# Tuning a minibinder against an MPN domain-containing protein

The target was an MPN domain-containing protein from Leptospirillum, possibly one domain of a longer chain. The binder was a 64-residue minibinder with three helices.

Target sequence: MANESPQPIFFSMALYQSIVAHARSVHPEECCGLIASDQKGTPVRVIPMTNTLHSPVRYQMDPKEQFSVGKSLRLDGLSLWGIYHSHSISEAYPSVVDVNLAYYPDLFYLITSPVTTPPSLRMFQIKDGKITEVPLIVKEDD

Starting binder: QTTAEIGRKLARRIERVIAAAEAGAPAPELTEDEEDLEDLDFDEVPADFLRSFLEEFGGQEVAQ

The two are predicted to dock like this:
């Protein structure tokens, strides 16, 4: 019988490294940002954002940055695909607060955590308070 | 000024721009309390983008 597991999503090593580098640059504060896809729905761009809270346990994106990025993506023919943030000391899994603040059910939610080596990056859909993990596979690129 | 206050100003501004566009009018001028938004460019922004922005980001920043 065929397995009905969700299809994995592939990430380039460059996208993974961009997210991890951003998280490291502000550690122990949480980082946050956006991910854009091309017209085929392939994730192609990581967009670091400012965490206005400057907090190790919460994040909040700058609304003016969110507006400017959204306009820029439309002009570039790209679509908003996902939102990411880091956990500073916990695993890469949504907290109760993350679930309660997941206002964008059509976006993928990504979380990176430094508690493993190499840092983990996990991906979720969060709809109506329900968490579904989507397998994320990082591919080596030349 | 807090991130939530800026988000509310932005949401109100976007609603006014949408209303003007639907009436065939240009984007209204910034009000005195919207000076924080003067560095944003609302020119040539279609109403469908503005509605999508409110739906995608407004719940976190402006509807609370």
């Amino acid at each position: 019988m065929a397995n009905e597991s969700p299809q994995p999503i592939f990430f380039s090593m460059a996208l993974y490294q961009s997210i991890v580098a951003h998280a490291r640059s502000v550690h122990p504060e949480e980082c946050c940002g956006l991910i854009a896809s091309d017209q085929k729905g392939t994730p192609v761009r990581v967009i670091p954002m400012t965490n206005t809270l400057h907090s190790p346990v919460r994040y909040q994106m700058d609304p003016k940055e969110q507006f400017s990025v959204g306009k820029s993506l439309r002009l570039d023919g790209l679509s908003l695909w996902g939102i990411y943030h880091s956990h500073s000391i916990s695993e890469a899994y949504p907290s109760v607060v993350d679930v309660n603040l997941a206002y964008y059910p059509d976006l993928f939610y990504l979380i990176t955590s430094p508690v493993t080596t190499p840092p983990s990056l996990r991906m979720f859909q969060i709809k109506d308070g329900k968490i579904t993990e989507v397998p994320l596979i990082v591919k080596e690129d030349d | 000024q807090t991130t939530a206050e800026i988000g509310r100003k932005l949401a109100r501004r976007i609603e006014r721009v949408i209303a003007a566009a639907e009436a065939g009018a240009p984007a209204p001028e910034l009000t005195e309390d919207e000076e924080d938004l003067e560095d944003l460019d609302f020119d040539e922004v279609p109403a469908d983008f503005l509605r999508s922005f409110l739906e995608e980001f407004g719940g976190q920043e402006v509807a609370q």

The site comprised a target helix bearing P63, K64, Q66, F67, G70, K71 and R74, along with strand residue L80 and loops that included T52, Q60, Y103 and Y104. All structures and binding outcomes here were computed, not measured.

## 1. D41G

D41G was predicted to improve binding greatly relative to the start. In the binder loop between helices 2 and 3, D41 had formed a salt bridge and a backbone hydrogen bond with target K71. Glycine hardly reached that lysine, but binder E44 took over the bridge and binder L40 the hydrogen bond. The bridge to target K64 also passed from binder D39 to D36.

Removing the aspartate may have let its neighbors adopt a better arrangement. This design became the running best.

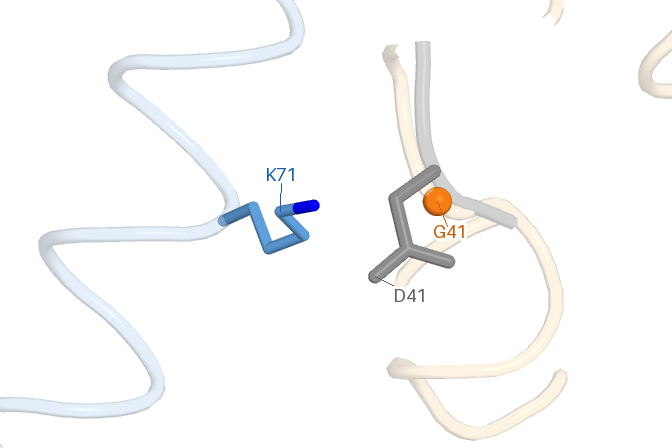
D41G beside target K71, with the old side chain gray, the new one orange and target residues blue. In every panel, a dashed line is a polar contact in that particular model; the text counts only contacts that most of the models share.

## 2. E56R

The short version for E56R: likely better binding. In binder helix 3, E56 had rested against target Y104 and made a backbone hydrogen bond to it. Arginine gave up that bond but kept the packing, reached target L80 and formed a salt bridge with target D106.

A long, positive side chain seemed to suit this partly hydrophobic, partly acidic patch, even though binder D48 lost its bridge to target R74. E56R joined D41G in the running best.

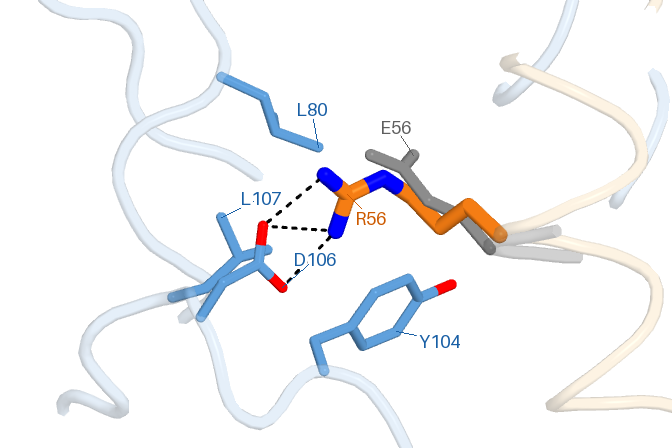
E56R among target L80, Y104, D106 and L107.

## 3. G41D

Following G41D, the binder was expected to hold the target less tightly. The restored aspartate reclaimed target K71 from binder L40 and E44. Bridges from binder D39 and D48 returned too, while that from D36 disappeared. Which residue paired with K71 appeared to matter more than simply adding charged pairs. Glycine stayed.

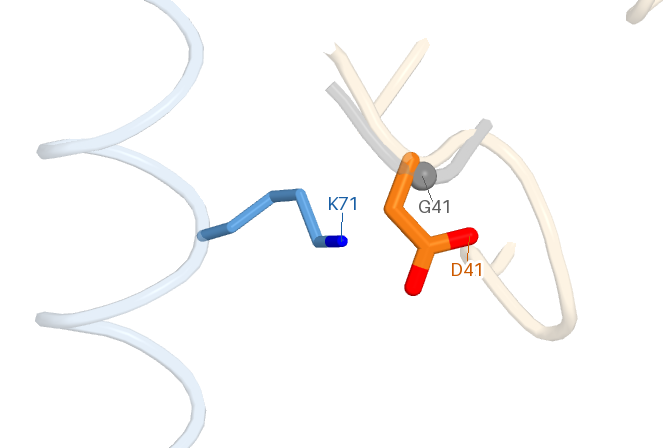
G41D beside target K71.

## 4. T3K

The computed verdict on T3K was a severely impaired binder. Early in binder helix 1, T3 had hydrogen-bonded to target T52 and lain against target Q60 and P63. Lysine touched T52 and P63 and bridged to target D62, but lost the hydrogen bond and the Q60 contact. Binder D36 and L37 also let go of target K64, although bridges formed elsewhere. The compact threonine probably fitted better, and it was kept.

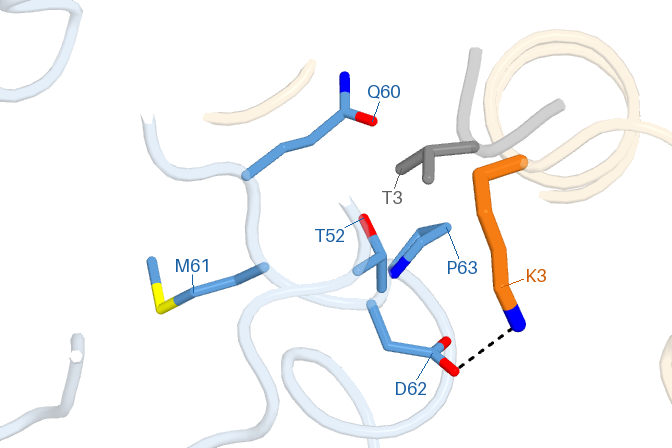
T3K with target T52, Q60, M61, D62 and P63.

## 5. L37E

With L37E, modelled binding deteriorated sharply versus the running best. In binder helix 2, packing against target K64 gave way to a salt bridge with it, while binder D36 lost both its bridge and its backbone hydrogen bond to that lysine. Lysine has a hydrocarbon stem as well as a charged tip, and covering the stem was plausibly worth more than offering the tip another acid. Leucine remained.

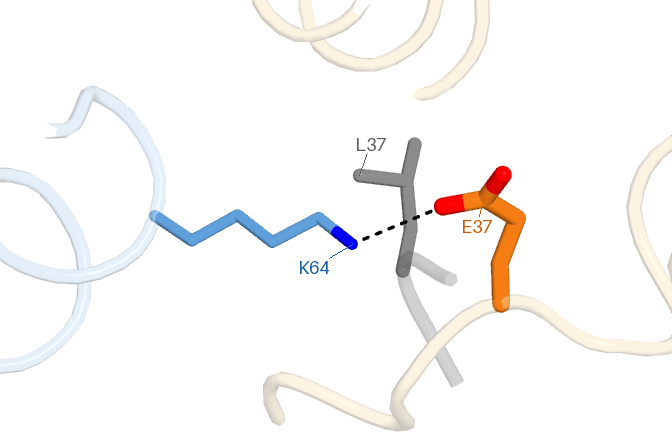
L37E next to target K64.

## 6. F53D

F53D greatly weakened predicted binding relative to the running best. The ring of F53, in binder helix 3, had lain against target Q66 and F67. The variant could not be placed reliably, so its contacts were unknown. Aspartate likely removed hydrophobic cover and put a charge where it was costly to bury. The substitution was dropped.

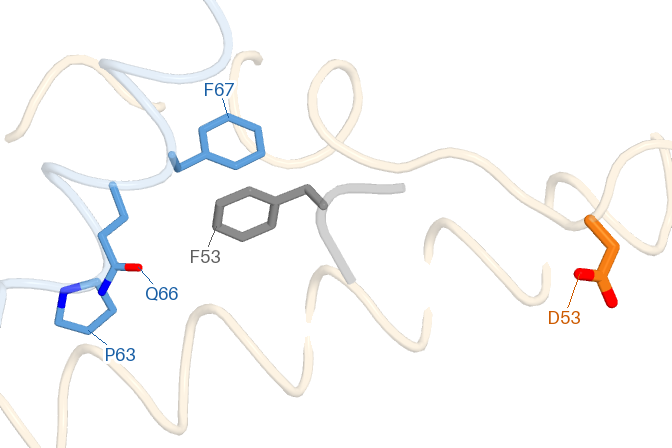
F53D laid onto the earlier design's pose, near target P63, Q66 and F67.

## 7. G41E+F49Y

In short, G41E+F49Y likely made binding much worse. In binder helix 3, Y49 kept the phenylalanine's contacts with target F67, G70, K71 and R74 and added a hydrogen bond to the F67 backbone. Binder E41, like glycine, only grazed K71. Binder D36 and E44 lost their salt bridges, while D48 regained one.

An acid at 41 may again have unsettled the loop, or the new hydroxyl may have been costly to bury, but the effects could not be separated. Neither substitution was kept.

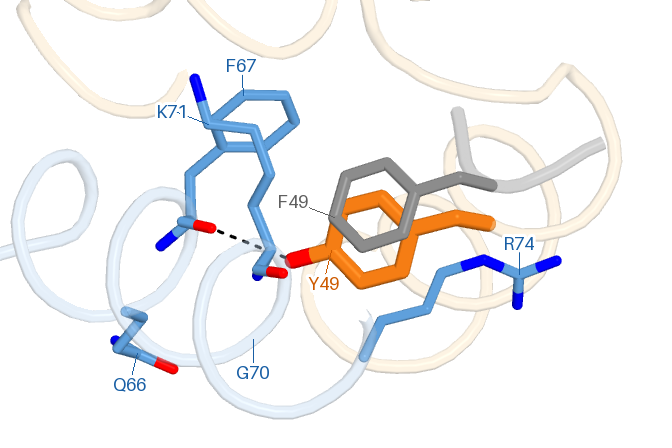
F49Y with target Q66, F67, G70, K71 and R74.

## 8. L40Q+F42K

After L40Q+F42K, the binder was expected to bind far less tightly. Binder L40, in helix 2, had touched target K64 and F67, and binder F42, in the following loop, had also met F67. No dependable pose emerged. Polar replacements probably stripped hydrophobic cover from that ring, though either could have dominated the loss. Both were discarded.

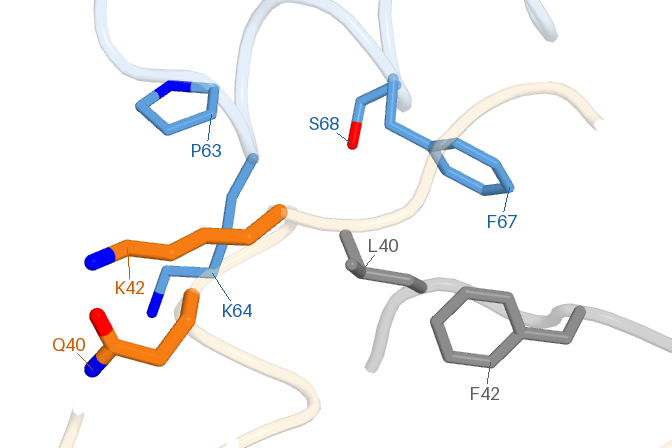
L40Q+F42K laid onto the earlier design's pose, with target P63, K64, F67 and S68.

## 9. L50Y+Q64V

For L50Y+Q64V, the predicted verdict was a strongly impaired binder. Binder L50, in helix 3, had contacted target F67, while the binder's terminal Q64 had hydrogen-bonded to target Q60 and touched target Y103. The variant's placement was uncertain, leaving crowding by tyrosine and loss of the terminal bond as possible causes. The running best stood.

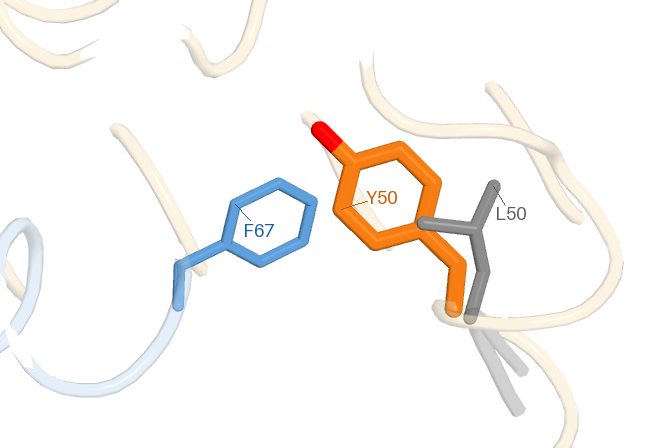
L50Y laid onto the earlier design's pose, beside target F67.

## 10. F49E

With F49E, computed binding fell steeply versus the running best. Binder F49 had spanned target F67, G70, K71 and R74, whereas glutamate held only R74, through packing and a salt bridge. New contacts from binder E44 to R74 and binder V45 to F67 apparently could not replace a broad ring lying along the target helix. Phenylalanine was retained.

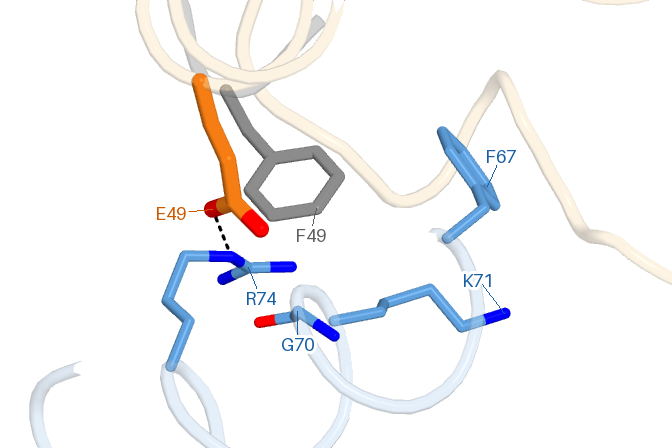
F49E with target F67, G70, K71 and R74.

## 11. I14K

I14K was predicted to weaken binding greatly. I14 had reached target F67 from binder helix 1, and the lysine variant had no trustworthy pose. A charge was probably poorly tolerated in the hydrophobic cluster around that ring, so isoleucine stayed.

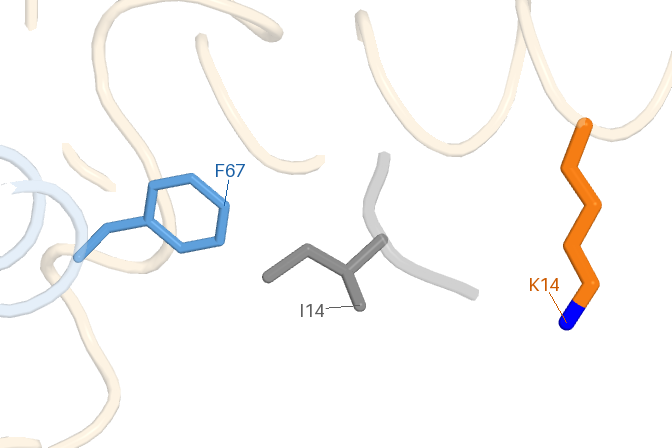
I14K laid onto the earlier design's pose, near target F67.

## 12. L50V+F53L

The short version for L50V+F53L: likely far worse binding. Both binder residues had contacted target F67, with F53 also meeting target Q66. The variant could not be positioned with confidence. Both replacements were hydrophobic but smaller, suggesting that size and shape mattered as well, although neither was tested alone. The pair was set aside.

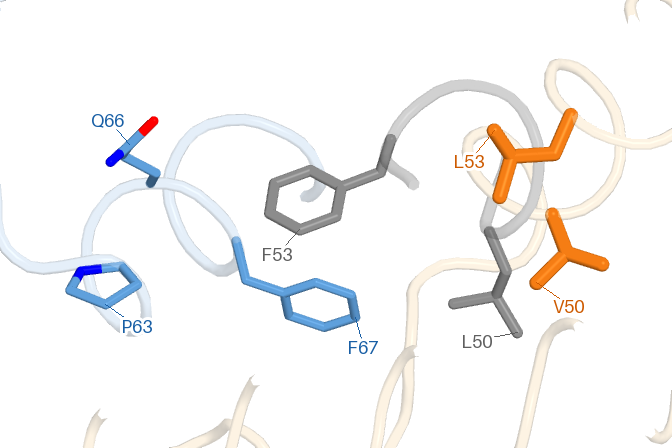
L50V+F53L laid onto the earlier design's pose, with target P63, Q66 and F67.

## 13. G41Y+E44D

Following G41Y+E44D, the binder was expected to bind about as tightly as the running best. Binder Y41 took over the backbone hydrogen bond to target K71 from binder L40, and binder D44 preserved the salt bridge while also resting against K71. Glycine thus seemed dispensable at 41, at least in this pairing, where an acid at 44 still held the lysine. The running best was unchanged.

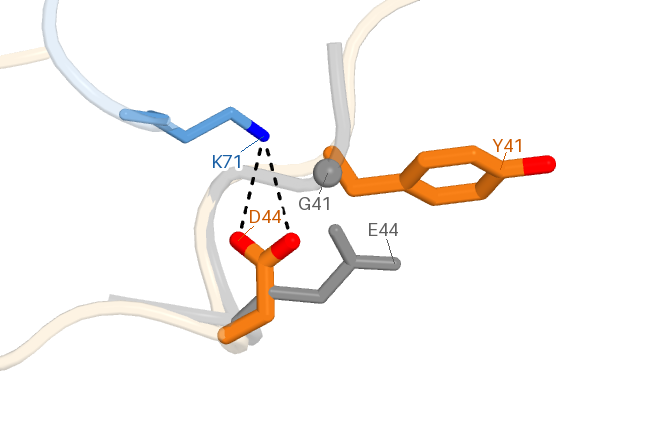
G41Y+E44D beside target K71.

## 14. F42I+G59Q

The modelled verdict on F42I+G59Q was an improved binder. Binder I42 maintained the hydrophobic contact with target F67. In binder helix 3, Q59 brushed target Y103 and P105, where glycine had made no steady contact. Binder I6 lost its contact with target P63, and binder D36 its backbone hydrogen bond to target K64.

These contacts did not explain the gain. Glutamine favors helices more than glycine does, but neither substitution could be credited alone. Both entered the running best.

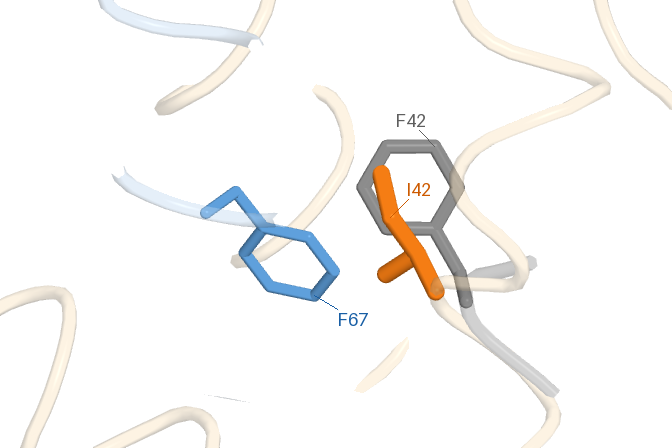
F42I against target F67.

## 15. L10Q+I14T

With L10Q+I14T, predicted binding deteriorated severely versus the running best. In binder helix 1, L10 had covered target P63 and I14 had met target F67. No reliable pose was found. Making this face more polar may have weakened the interface, the binder's own core or both. Neither substitution was carried forward.

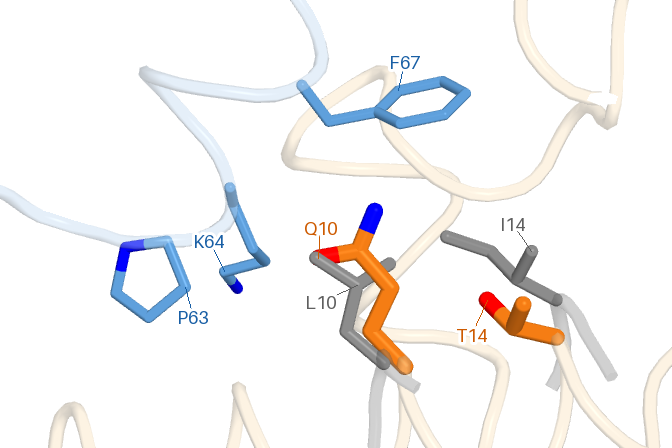
L10Q+I14T laid onto the earlier design's pose, with target P63, K64 and F67.

## 16. E44R

E44R greatly weakened computed binding relative to the running best. Binder E44 had supplied the loop's salt bridge to target K71. The variant's contacts could not be established, but reversing the charge presumably turned attraction into repulsion. Glutamate was kept.

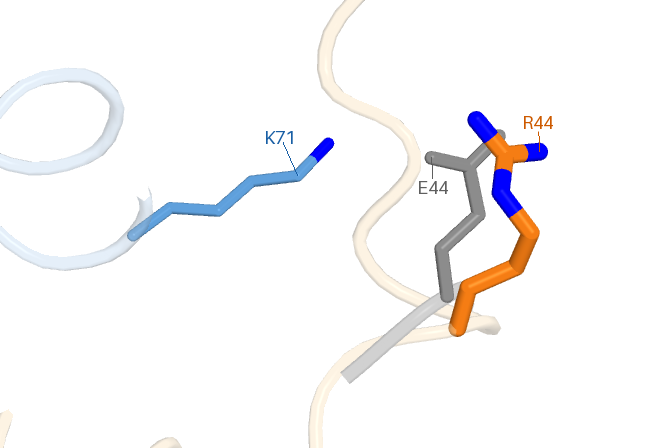
E44R laid onto the earlier design's pose, beside target K71.

## What the predictions favored

The best design carried D41G+F42I+E56R+G59Q and was predicted to bind far better than the start, with a confidently modelled interface.

Final binder: QTTAEIGRKLARRIERVIAAAEAGAPAPELTEDEEDLEDLGIDEVPADFLRSFLERFGQQEVAQ

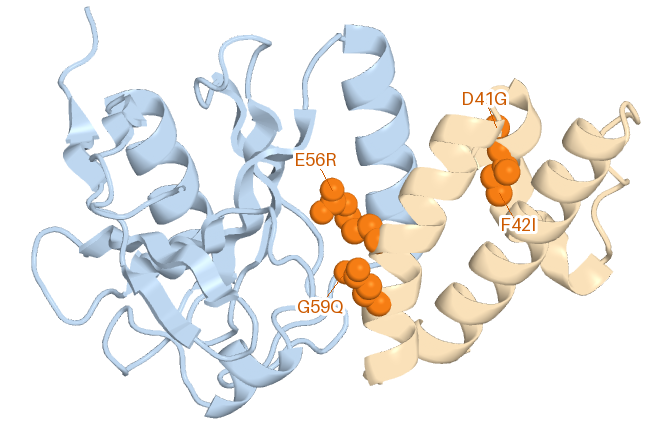
The final complex, with the target pale blue, the binder pale orange and side chains that differ from the start as orange spheres.

Above all, the predictions favored a well-fitted hydrophobic cluster around target F67, built from binder I14, L40, I42, F49, L50 and F53. The best design had phenylalanine at 49 and 53 and aliphatic side chains at the other positions. Nearby, binder L10 covered target P63, leucine was preferred to glutamate at binder 37, and the hydrogen-bonding threonine was preferred to lysine at binder 3.

Around that cluster, they favored particular charge pairings: an acid at binder 44 for target K71, an uncharged residue at binder 41, and arginine at binder 56 for target L80, Y104 and D106. They disfavored designs that put polar or charged residues in the cluster, shrank binder 50 and 53 together, reversed the charge at binder 44, or traded existing packing for a new salt bridge.